# A nanobody against a gamma-butyrobetaine hydroxylase-like domain

The nanobody covered a surface formed mainly by β-strands and their adjoining loops, where exposed backbone and hydrophobic side chains lay between charged residues. The target was a gamma-butyrobetaine hydroxylase-like N-terminal domain-containing protein. Every structure and binding effect described here was computed, not measured.

Target sequence: MVMEAHVSLTAIERSDEDCILRFADGASFRIGYLSIRKRCQCAKCKPRQANEQRRMEFEEEIERYMLEKPSVEVVGRYAIRLVWPTGCSSGIHSFTHLREIAEELGTGL

Starting nanobody: EVQLVESGGGLVQPGGSLRLSCAASGFTISSYMMSWVRQAPGKGLEWIGRIDTGGNTYYNPSLESLVTISRDNSKNTLYLQMNSLRAEDTATYYCARHDENYIDLNGLHGLQVWGQGTTVTVSS

Computed backbone of the complex, before any changes:
Amino acid sequence: MVMEAHVSLTAIERSDEDCILRFADGASFRIGYLSIRKRCQCAKCKPRQANEQRRMEFEEEIERYMLEKPSVEVVGRYAIRLVWPTGCSSGIHSFTHLREIAEELGTGL
Amino acid sequence: EVQLVESGGGLVQPGGSLRLSCAASGFTISSYMMSWVRQAPGKGLEWIGRIDTGGNTYYNPSLESLVTISRDNSKNTLYLQMNSLRAEDTATYYCARHDENYIDLNGLHGLQVWGQGTTVTVSS
């Protein structure tokens, strides 16, 4: 599927605990790595977000990890994979998904 | 001292192939996202593509069918394979290292360390 140009991620600026996501429409957001990790869409993590009880347990588990700067792998023209030093790195984050979580959980710059 | 040195440029006939090398010193190339960039005579910079730390490549769509980026970690060397070369591919070719923390997915921003370039001329 072809991504709309204004939704495309153009840059990531990584800090120790958060990052800035920059999009093609000029919007930029600061968002914590924990916020991104809690919204992982991989086959192992997605079912753990199916209802409030499971999501709370999942988020508590993730909060016990010490998340550090992830490596970034580009997937096609529509997504990135964040490769965490610890924990599961199977999740692919589409640019659309990143924009949604940045708007919900991040801070607009 | 962090350095990048490109080599392998020269004269090639239209339709030909050429592999450029970029030797890195002072850092480990597999620890950084790396890009190739070119500049045709009298033109601006054109981003060719990149290879990330996991070895995944991404290319300028206009060049995707003509180029392949690879690396050899044991030699700390980045490569650009070019095929089916045309006169408009005549340019100086540069390798560049991305900033550790600023990753530009589709452009030239955040390229910190540049080589001096190697010139490719495509002429009959």

Residues are numbered sequentially along each chain, without an antibody numbering scheme. All changes were in the binder, and each variant was built on the best design so far, called the template.

## CDR3 along the strand edge, with CDR2 beside it

The first variant was Asp52Phe/Thr53His/Asn56Tyr/Asn101Thr. In CDR2, Asp52 and Asn56 grazed the target around Glu73, and Thr53 had no lasting contact. In CDR3, Asn101 paired backbones with target Arg14 and hydrogen-bonded to target Lys69. Predicted binding deteriorated after these changes. No reliable pose emerged, so the bulkier CDR2 could not be separated from the loss of Asn101 as a cause.

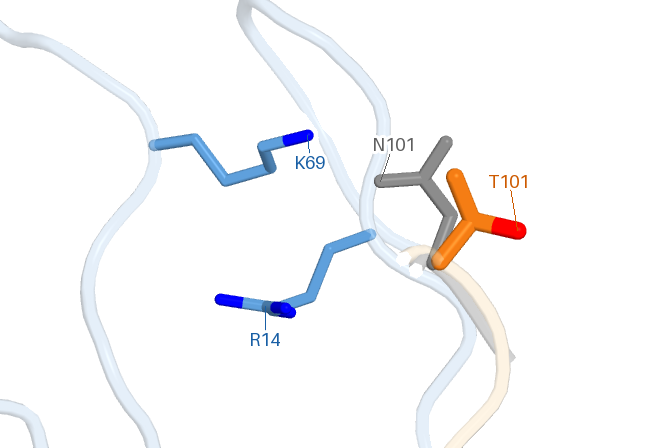
Asn101Thr beside target Arg14 and Lys69, with the old side chain gray, the new one orange and target residues blue. Throughout, dashed lines are the polar contacts of just the one model drawn; some don't hold up in repeat predictions, and the text doesn't count them.

Gly54Arg/Leu105Gln replaced a glycine with no steady contact and a leucine that lay against target Leu9, Thr10 and Phe95, pairing backbones with Thr10. Binding dropped, per the model. The complex was uncertain, but a polar amide probably suited that hydrophobic patch poorly.

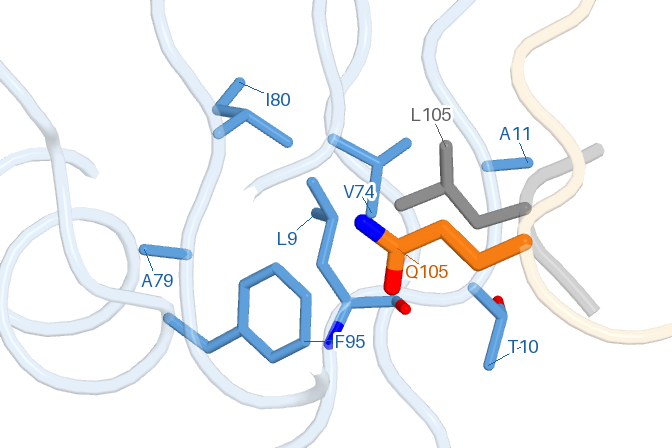
Leu105Gln laid onto the earlier design's pose, near target Leu9, Thr10 and Phe95.

In Asn56Arg/Tyr58Leu/Asp104Ser/His109Glu, the outgoing Tyr58 had rested on target Val74 and Arg77. Binder Asn56 had brushed target Glu73, Asp104 had brushed target Thr10 and Ala11, and His109 had no stable partner. This form was predicted to grip the target more tightly and became the template. Arg56 formed a salt bridge with target Glu73, Leu58 lost steady contact, and Ser104 and Glu109 touched the target only lightly. The bridge was a plausible contributor, though no change was tested alone.

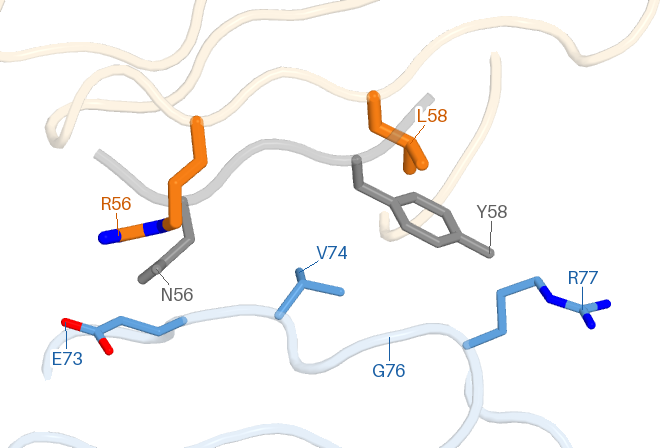
Asn56Arg and Tyr58Leu with target Glu73, Val74, Gly76 and Arg77.

Arg56Asn/Leu111Ile exchanged the arginine bridging to target Glu73 and a leucine without steady contact. The variant's modelled engagement likely remained steady, and the template was kept. Neither new residue held the target, while binder Arg50 and Leu105 settled against target Val74. The salt bridge thus seemed dispensable here, or was offset by the new packing.

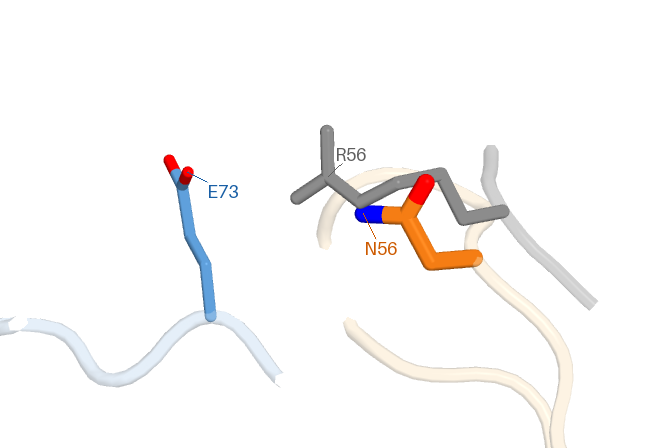
Arg56Asn beside target Glu73.

## The hydrophobic patch and its neighboring loop

Glu100Gln/Leu105Pro altered two CDR3 contacts. Glu100 had made a backbone hydrogen bond to target Arg14, and Leu105 had touched target Leu9, Thr10, Ile80 and Phe95. According to the prediction, this variant bound far better than the template, which it replaced. Gln100 kept its bond. Pro105, lacking an amide hydrogen, gave up the backbone pairing with target Thr10 and sat on target Val74 and Phe95. Binder Met33 and Arg50 also reached Val74, and Arg50 bonded to the backbone of target Gly76, although some packing elsewhere was lost. Proline may have stiffened the loop in a useful shape, and removing a negative charge may also have helped.

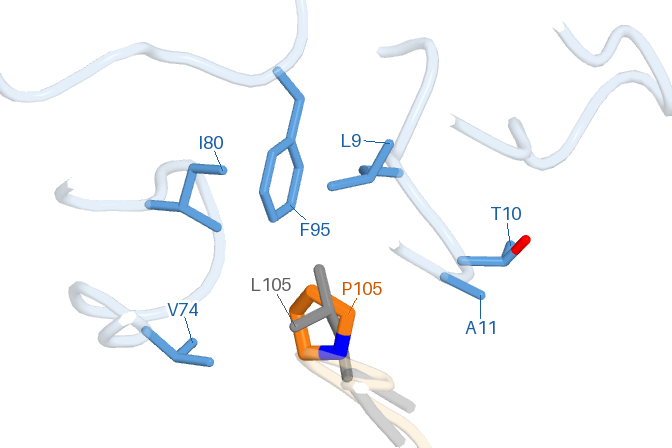
Leu105Pro among target Leu9, Thr10, Val74, Ile80 and Phe95.

Next came Gln100Glu/Ser104Pro. In the template, Gln100 bonded through its backbone to target Arg14, and Ser104 now hydrogen-bonded to the backbone of target Thr10. Computed binding deteriorated sharply, leaving no dependable pose. Proline has no hydroxyl to make serine's bond and may have bent the loop away from the strand, though the glutamate could have shared the blame.

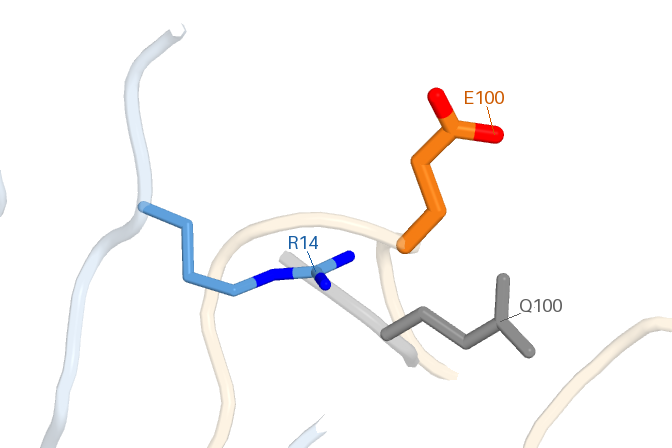
Gln100Glu beside target Arg14.

Met33His/Leu58Asn put polar side chains where Met33 had met target Val74 and Leu58 had come to rest on target Gly76. In the model, binding fell. His33 hydrogen-bonded to the backbone of target Val72, while Asn58 only skimmed the surface. The bonds from binder Arg50 to target Gly76 and from binder Tyr59 to target Arg77 disappeared. Nonpolar packing appeared to be worth more here than the new hydrogen bond.

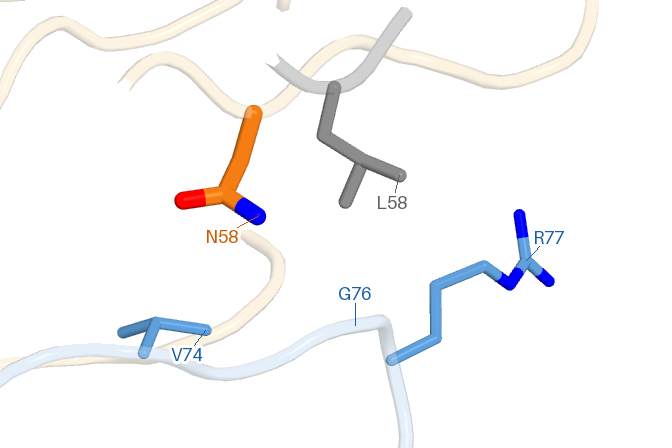
Leu58Asn near target Val74, Gly76 and Arg77.

Ser104Met/Asn106Tyr enlarged two small polar residues, which had bonded to the target backbone at Thr10 and Arg77 respectively. This form was expected to grip the target far less tightly. It could not be placed with confidence, perhaps because neither larger side chain could reproduce those close-range bonds.

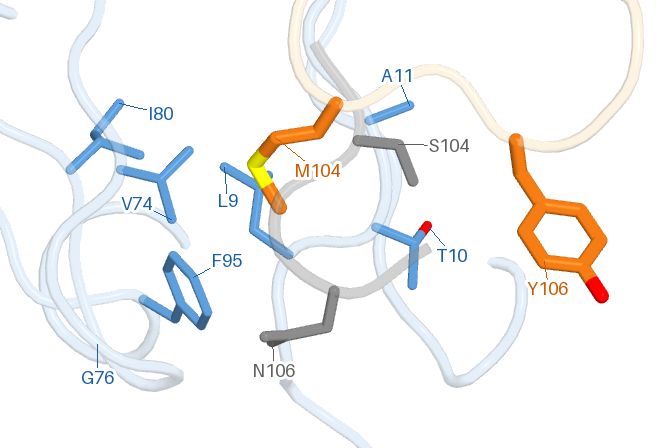
Ser104Met and Asn106Tyr near target Thr10, Val74, Gly76 and Phe95.

Arg56Asn/Leu58Glu/Gln100Pro/Pro105Leu spanned CDR2 and CDR3. On the target, Arg56 had contacted Glu73, Leu58 had met Gly76, Gln100 had bonded to Arg14, and Pro105 had covered Val74 and Phe95. Predicted engagement likely faded. Asn56 and Glu58 made no lasting contact, while Pro100 kept the backbone bond. Leu105 regained the pairing with target Thr10, but binder Met33 and Arg50 left target Val74, and Arg50 released target Gly76. The restored pairing apparently did not repay these losses.

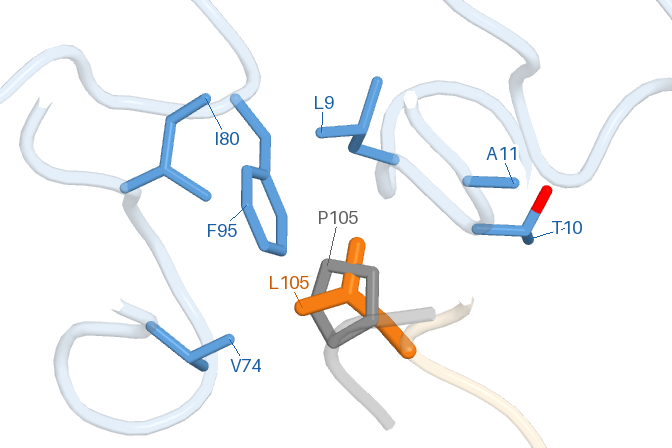
Pro105Leu among target Leu9, Thr10, Val74 and Phe95.

Arg56Asn/Gln100Glu restored two starting residues. Arg56 had bridged to target Glu73 while lying near the like-charged target Arg81, and Gln100 had bonded to target Arg14. The prediction had this variant binding worse than the template. Asn56 lost contact, whereas Glu100 kept the backbone bond. Since Arg56Asn had been tolerated earlier, either the charge at binder position 100 mattered or the bridge counted for more in this template.

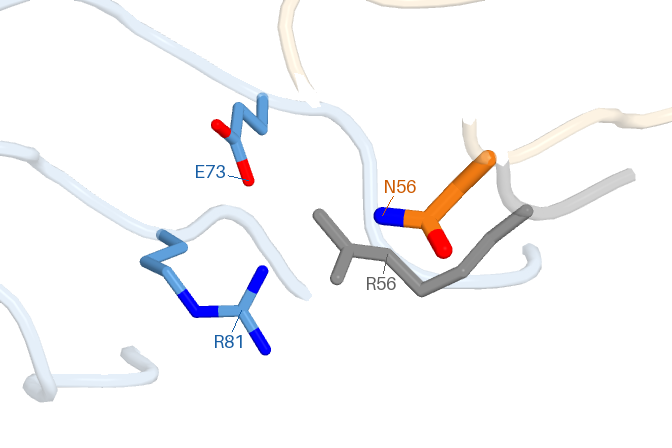
Arg56Asn beside target Glu73 and Arg81.

## The basic pair, Arg14 and Lys69

Asn101Ser/Asn106Asp changed the asparagine that hydrogen-bonded to target Arg14 and Lys69 and the one that bonded to the backbone of target Arg77. Modelled binding deteriorated greatly, and no trustworthy pose was found. Serine may have been too short to reach the basic pair, and an aspartate side chain cannot donate a hydrogen bond to a backbone carbonyl as asparagine can.

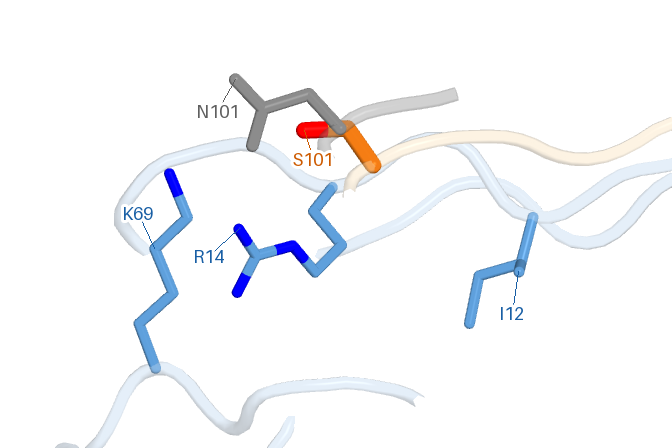
Asn101Ser laid onto the earlier design's pose, with target Ile12, Arg14 and Lys69.

Leu58Trp/Asn101Asp replaced the leucine on target Gly76 and, again, the asparagine facing target Arg14 and Lys69. Binding rose, per the model, and both changes were carried forward. Asp101 retained the backbone pairing and formed salt bridges with both basic residues. Trp58 spread over target Val75 and Gly76, and binder Met33 gained target Glu73, though binder Tyr59 lost its bond to target Arg77. A complementary charge of nearly unchanged shape and a broader nonpolar surface could each have contributed.

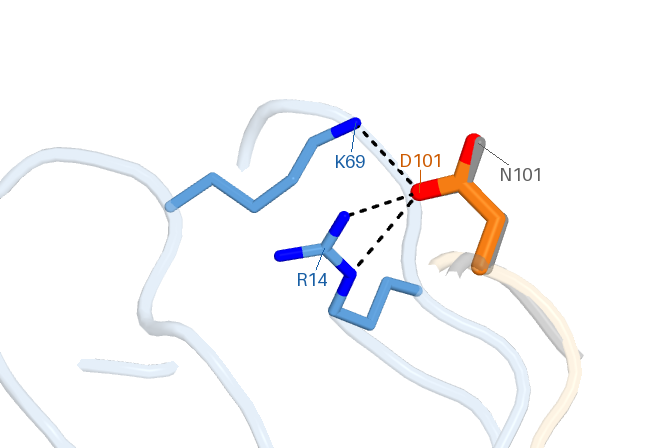
Asn101Asp with target Arg14 and Lys69.

## Across the strand faces

Trp58Phe/Tyr102Phe/Ile103Tyr/Pro105Ile changed a set of packing residues. Trp58 had covered target Val75 and Gly76, and Tyr102 target Ala11 and Glu13. Ile103 had lain on target Ile12 and Val72, and Pro105 on target Leu9, Val74 and Phe95. This form was computed to hold the target much less tightly. The new CDR3 residues kept those contacts, and Ile105 paired with target Thr10. However, Phe58 scarcely reached target Gly76, binder Met33 lost its packing, and binder Arg50 lost its hydrogen bond. Closer pairing along one strand may have come at the expense of the other side of the site.

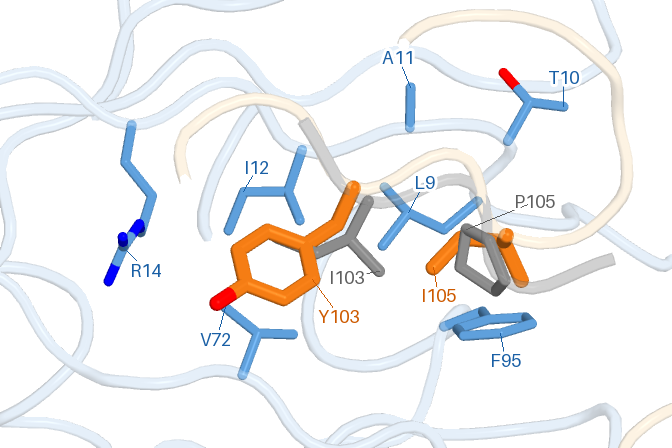
Pro105Ile and Ile103Tyr near target Leu9, Thr10, Ile12, Val72 and Phe95.

Trp58Leu/Tyr102Phe/Pro105Leu/Asn106Tyr revisited three of those positions and added Asn106, the partner of target Arg77. In the prediction, engagement likely faded a great deal. Leu105 paired with target Thr10, and binder Leu58 and Glu64 contacted target Arg77, but Tyr106 lost asparagine's bond. Binder Met33 and Arg50 gave up the same contacts as in the previous variant, suggesting a slide back toward the starting arrangement.

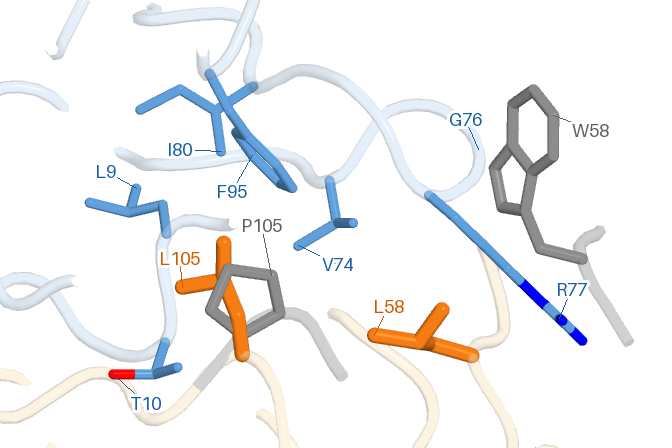
Pro105Leu and Trp58Leu with target Leu9, Thr10, Gly76, Arg77 and Phe95.

Met33Glu/Trp58Leu/Gln100Glu/Pro105Leu replaced the methionine lying on target Glu73 and Val74, along with the residues contacting target Gly76, Arg14 and Phe95. According to the prediction, it bound far worse than the template. Glu33 made no stable contact, possibly repelled by target Glu73, and Leu58 only grazed target Arg77. Glu100 kept its backbone bond. Once more, Leu105 paired with target Thr10 while binder Arg50 let go of target Gly76.

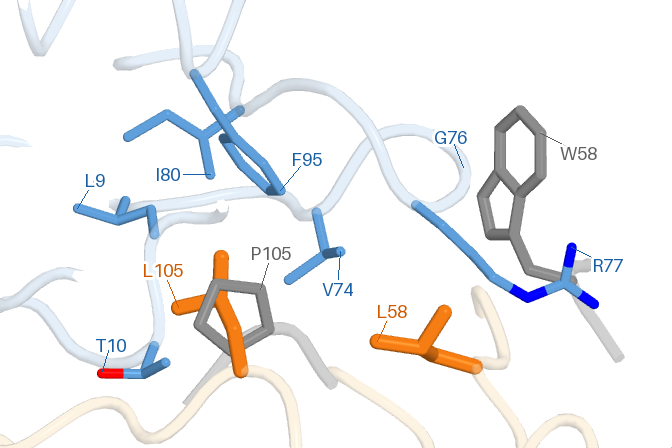
Pro105Leu and Trp58Leu near target Thr10, Val74, Gly76 and Arg77.

Arg56His/Gln100Asp/Asp101Arg/Tyr102Trp involved the salt bridges to target Glu73, Arg14 and Lys69, a backbone bond to Arg14, and the ring over target Ala11 and Glu13. Predicted binding deteriorated severely, with no credible pose. Arg101 would have faced two positive target residues, making repulsion a reasonable explanation, though not the only one.

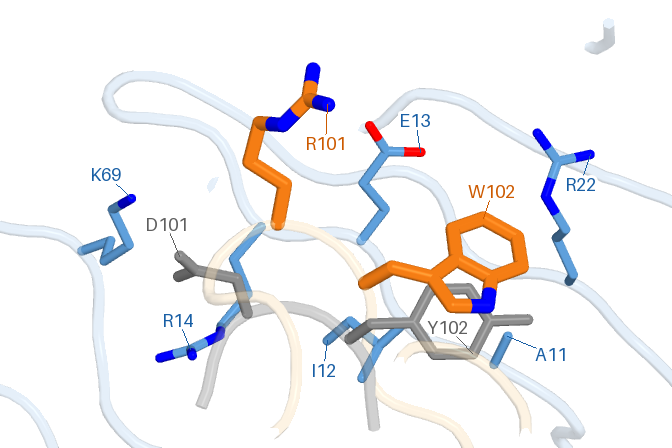
Asp101Arg and Tyr102Trp near target Ala11, Glu13, Arg14 and Lys69.

Met33Leu/Ile103Met swapped hydrophobic residues for others of similar size. Met33 had lain on target Glu73 and Val74, while Ile103 had paired backbones with target Ile12 and touched target Val72. Binding dropped steeply, per the model. No firm pose was available to explain this, but shape may have mattered, since β-branched isoleucine favors an extended strand.

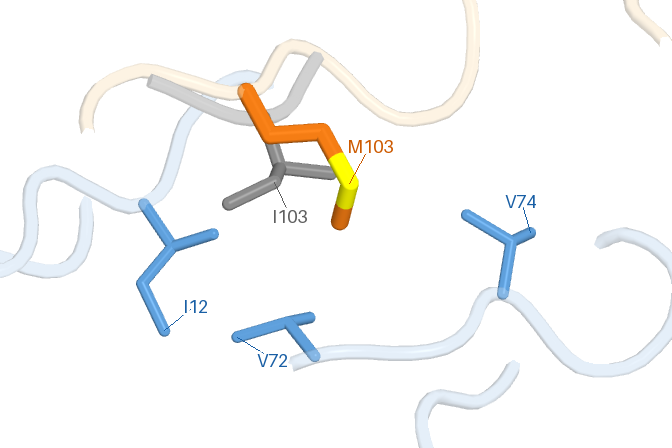
Ile103Met with target Ile12, Val72 and Val74.

Met33Leu/Tyr102His/Ile103Tyr/Asn106Pro changed the same two residues, plus the tyrosine on target Ala11 and Glu13 and the asparagine on target Arg77. This form was predicted to grip far less tightly, and its placement was unresolved. Disturbing so much of CDR3 may have undone the strand pairing, though Met33Leu was also a suspect.

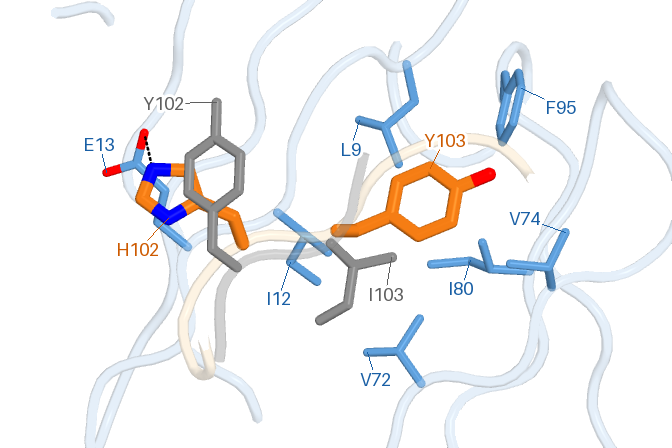
Ile103Tyr and Tyr102His near target Ile12, Glu13, Val72 and Val74.

## The whole interface

The best design was the Leu58Trp/Asn101Asp variant, which differed from the start by Asn56Arg/Tyr58Trp/Glu100Gln/Asn101Asp/Asp104Ser/Leu105Pro/His109Glu. It was predicted to bind far better than the starting nanobody, with moderate confidence in the modelled interface.

Final nanobody: EVQLVESGGGLVQPGGSLRLSCAASGFTISSYMMSWVRQAPGKGLEWIGRIDTGGRTWYNPSLESLVTISRDNSKNTLYLQMNSLRAEDTATYYCARHDQDYISPNGLEGLQVWGQGTTVTVSS

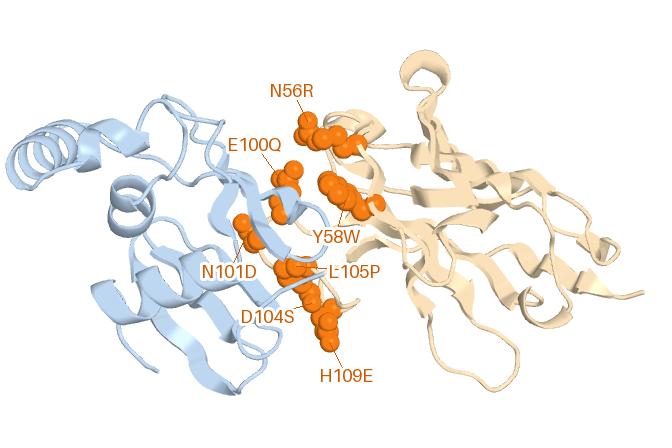
The final complex, with the target pale blue, the binder pale orange and side chains that differ from the start as orange spheres.

The predictions favored a CDR3 that paired its backbone with target Ile12 and Arg14. Along that stretch they preferred neutral Gln100, acidic Asp101 facing target Arg14 and Lys69, aromatic Tyr102 and β-branched Ile103. Small, polar Ser104 and Asn106 bonded to the target backbone, flanking a rigid Pro105 on target Leu9, Val74 and Phe95. Outside CDR3, they favored flexible, nonpolar Met33, hydrogen-bonding Arg50 and broad Trp58 against the target segment from Glu73 to Gly76. Support for the binder's Arg56 salt bridge was mixed.

The predictions disfavored variants with a positive charge at binder position 101, an acid at 100, polar residues at 33 or 105, or replacements for Ile103, Ser104 or Asn106. They also went against trading Pro105 for backbone pairing with target Thr10, which consistently came with looser contact around target Val74 and Gly76. Because every variant combined changes, these preferences for single positions remained inferences.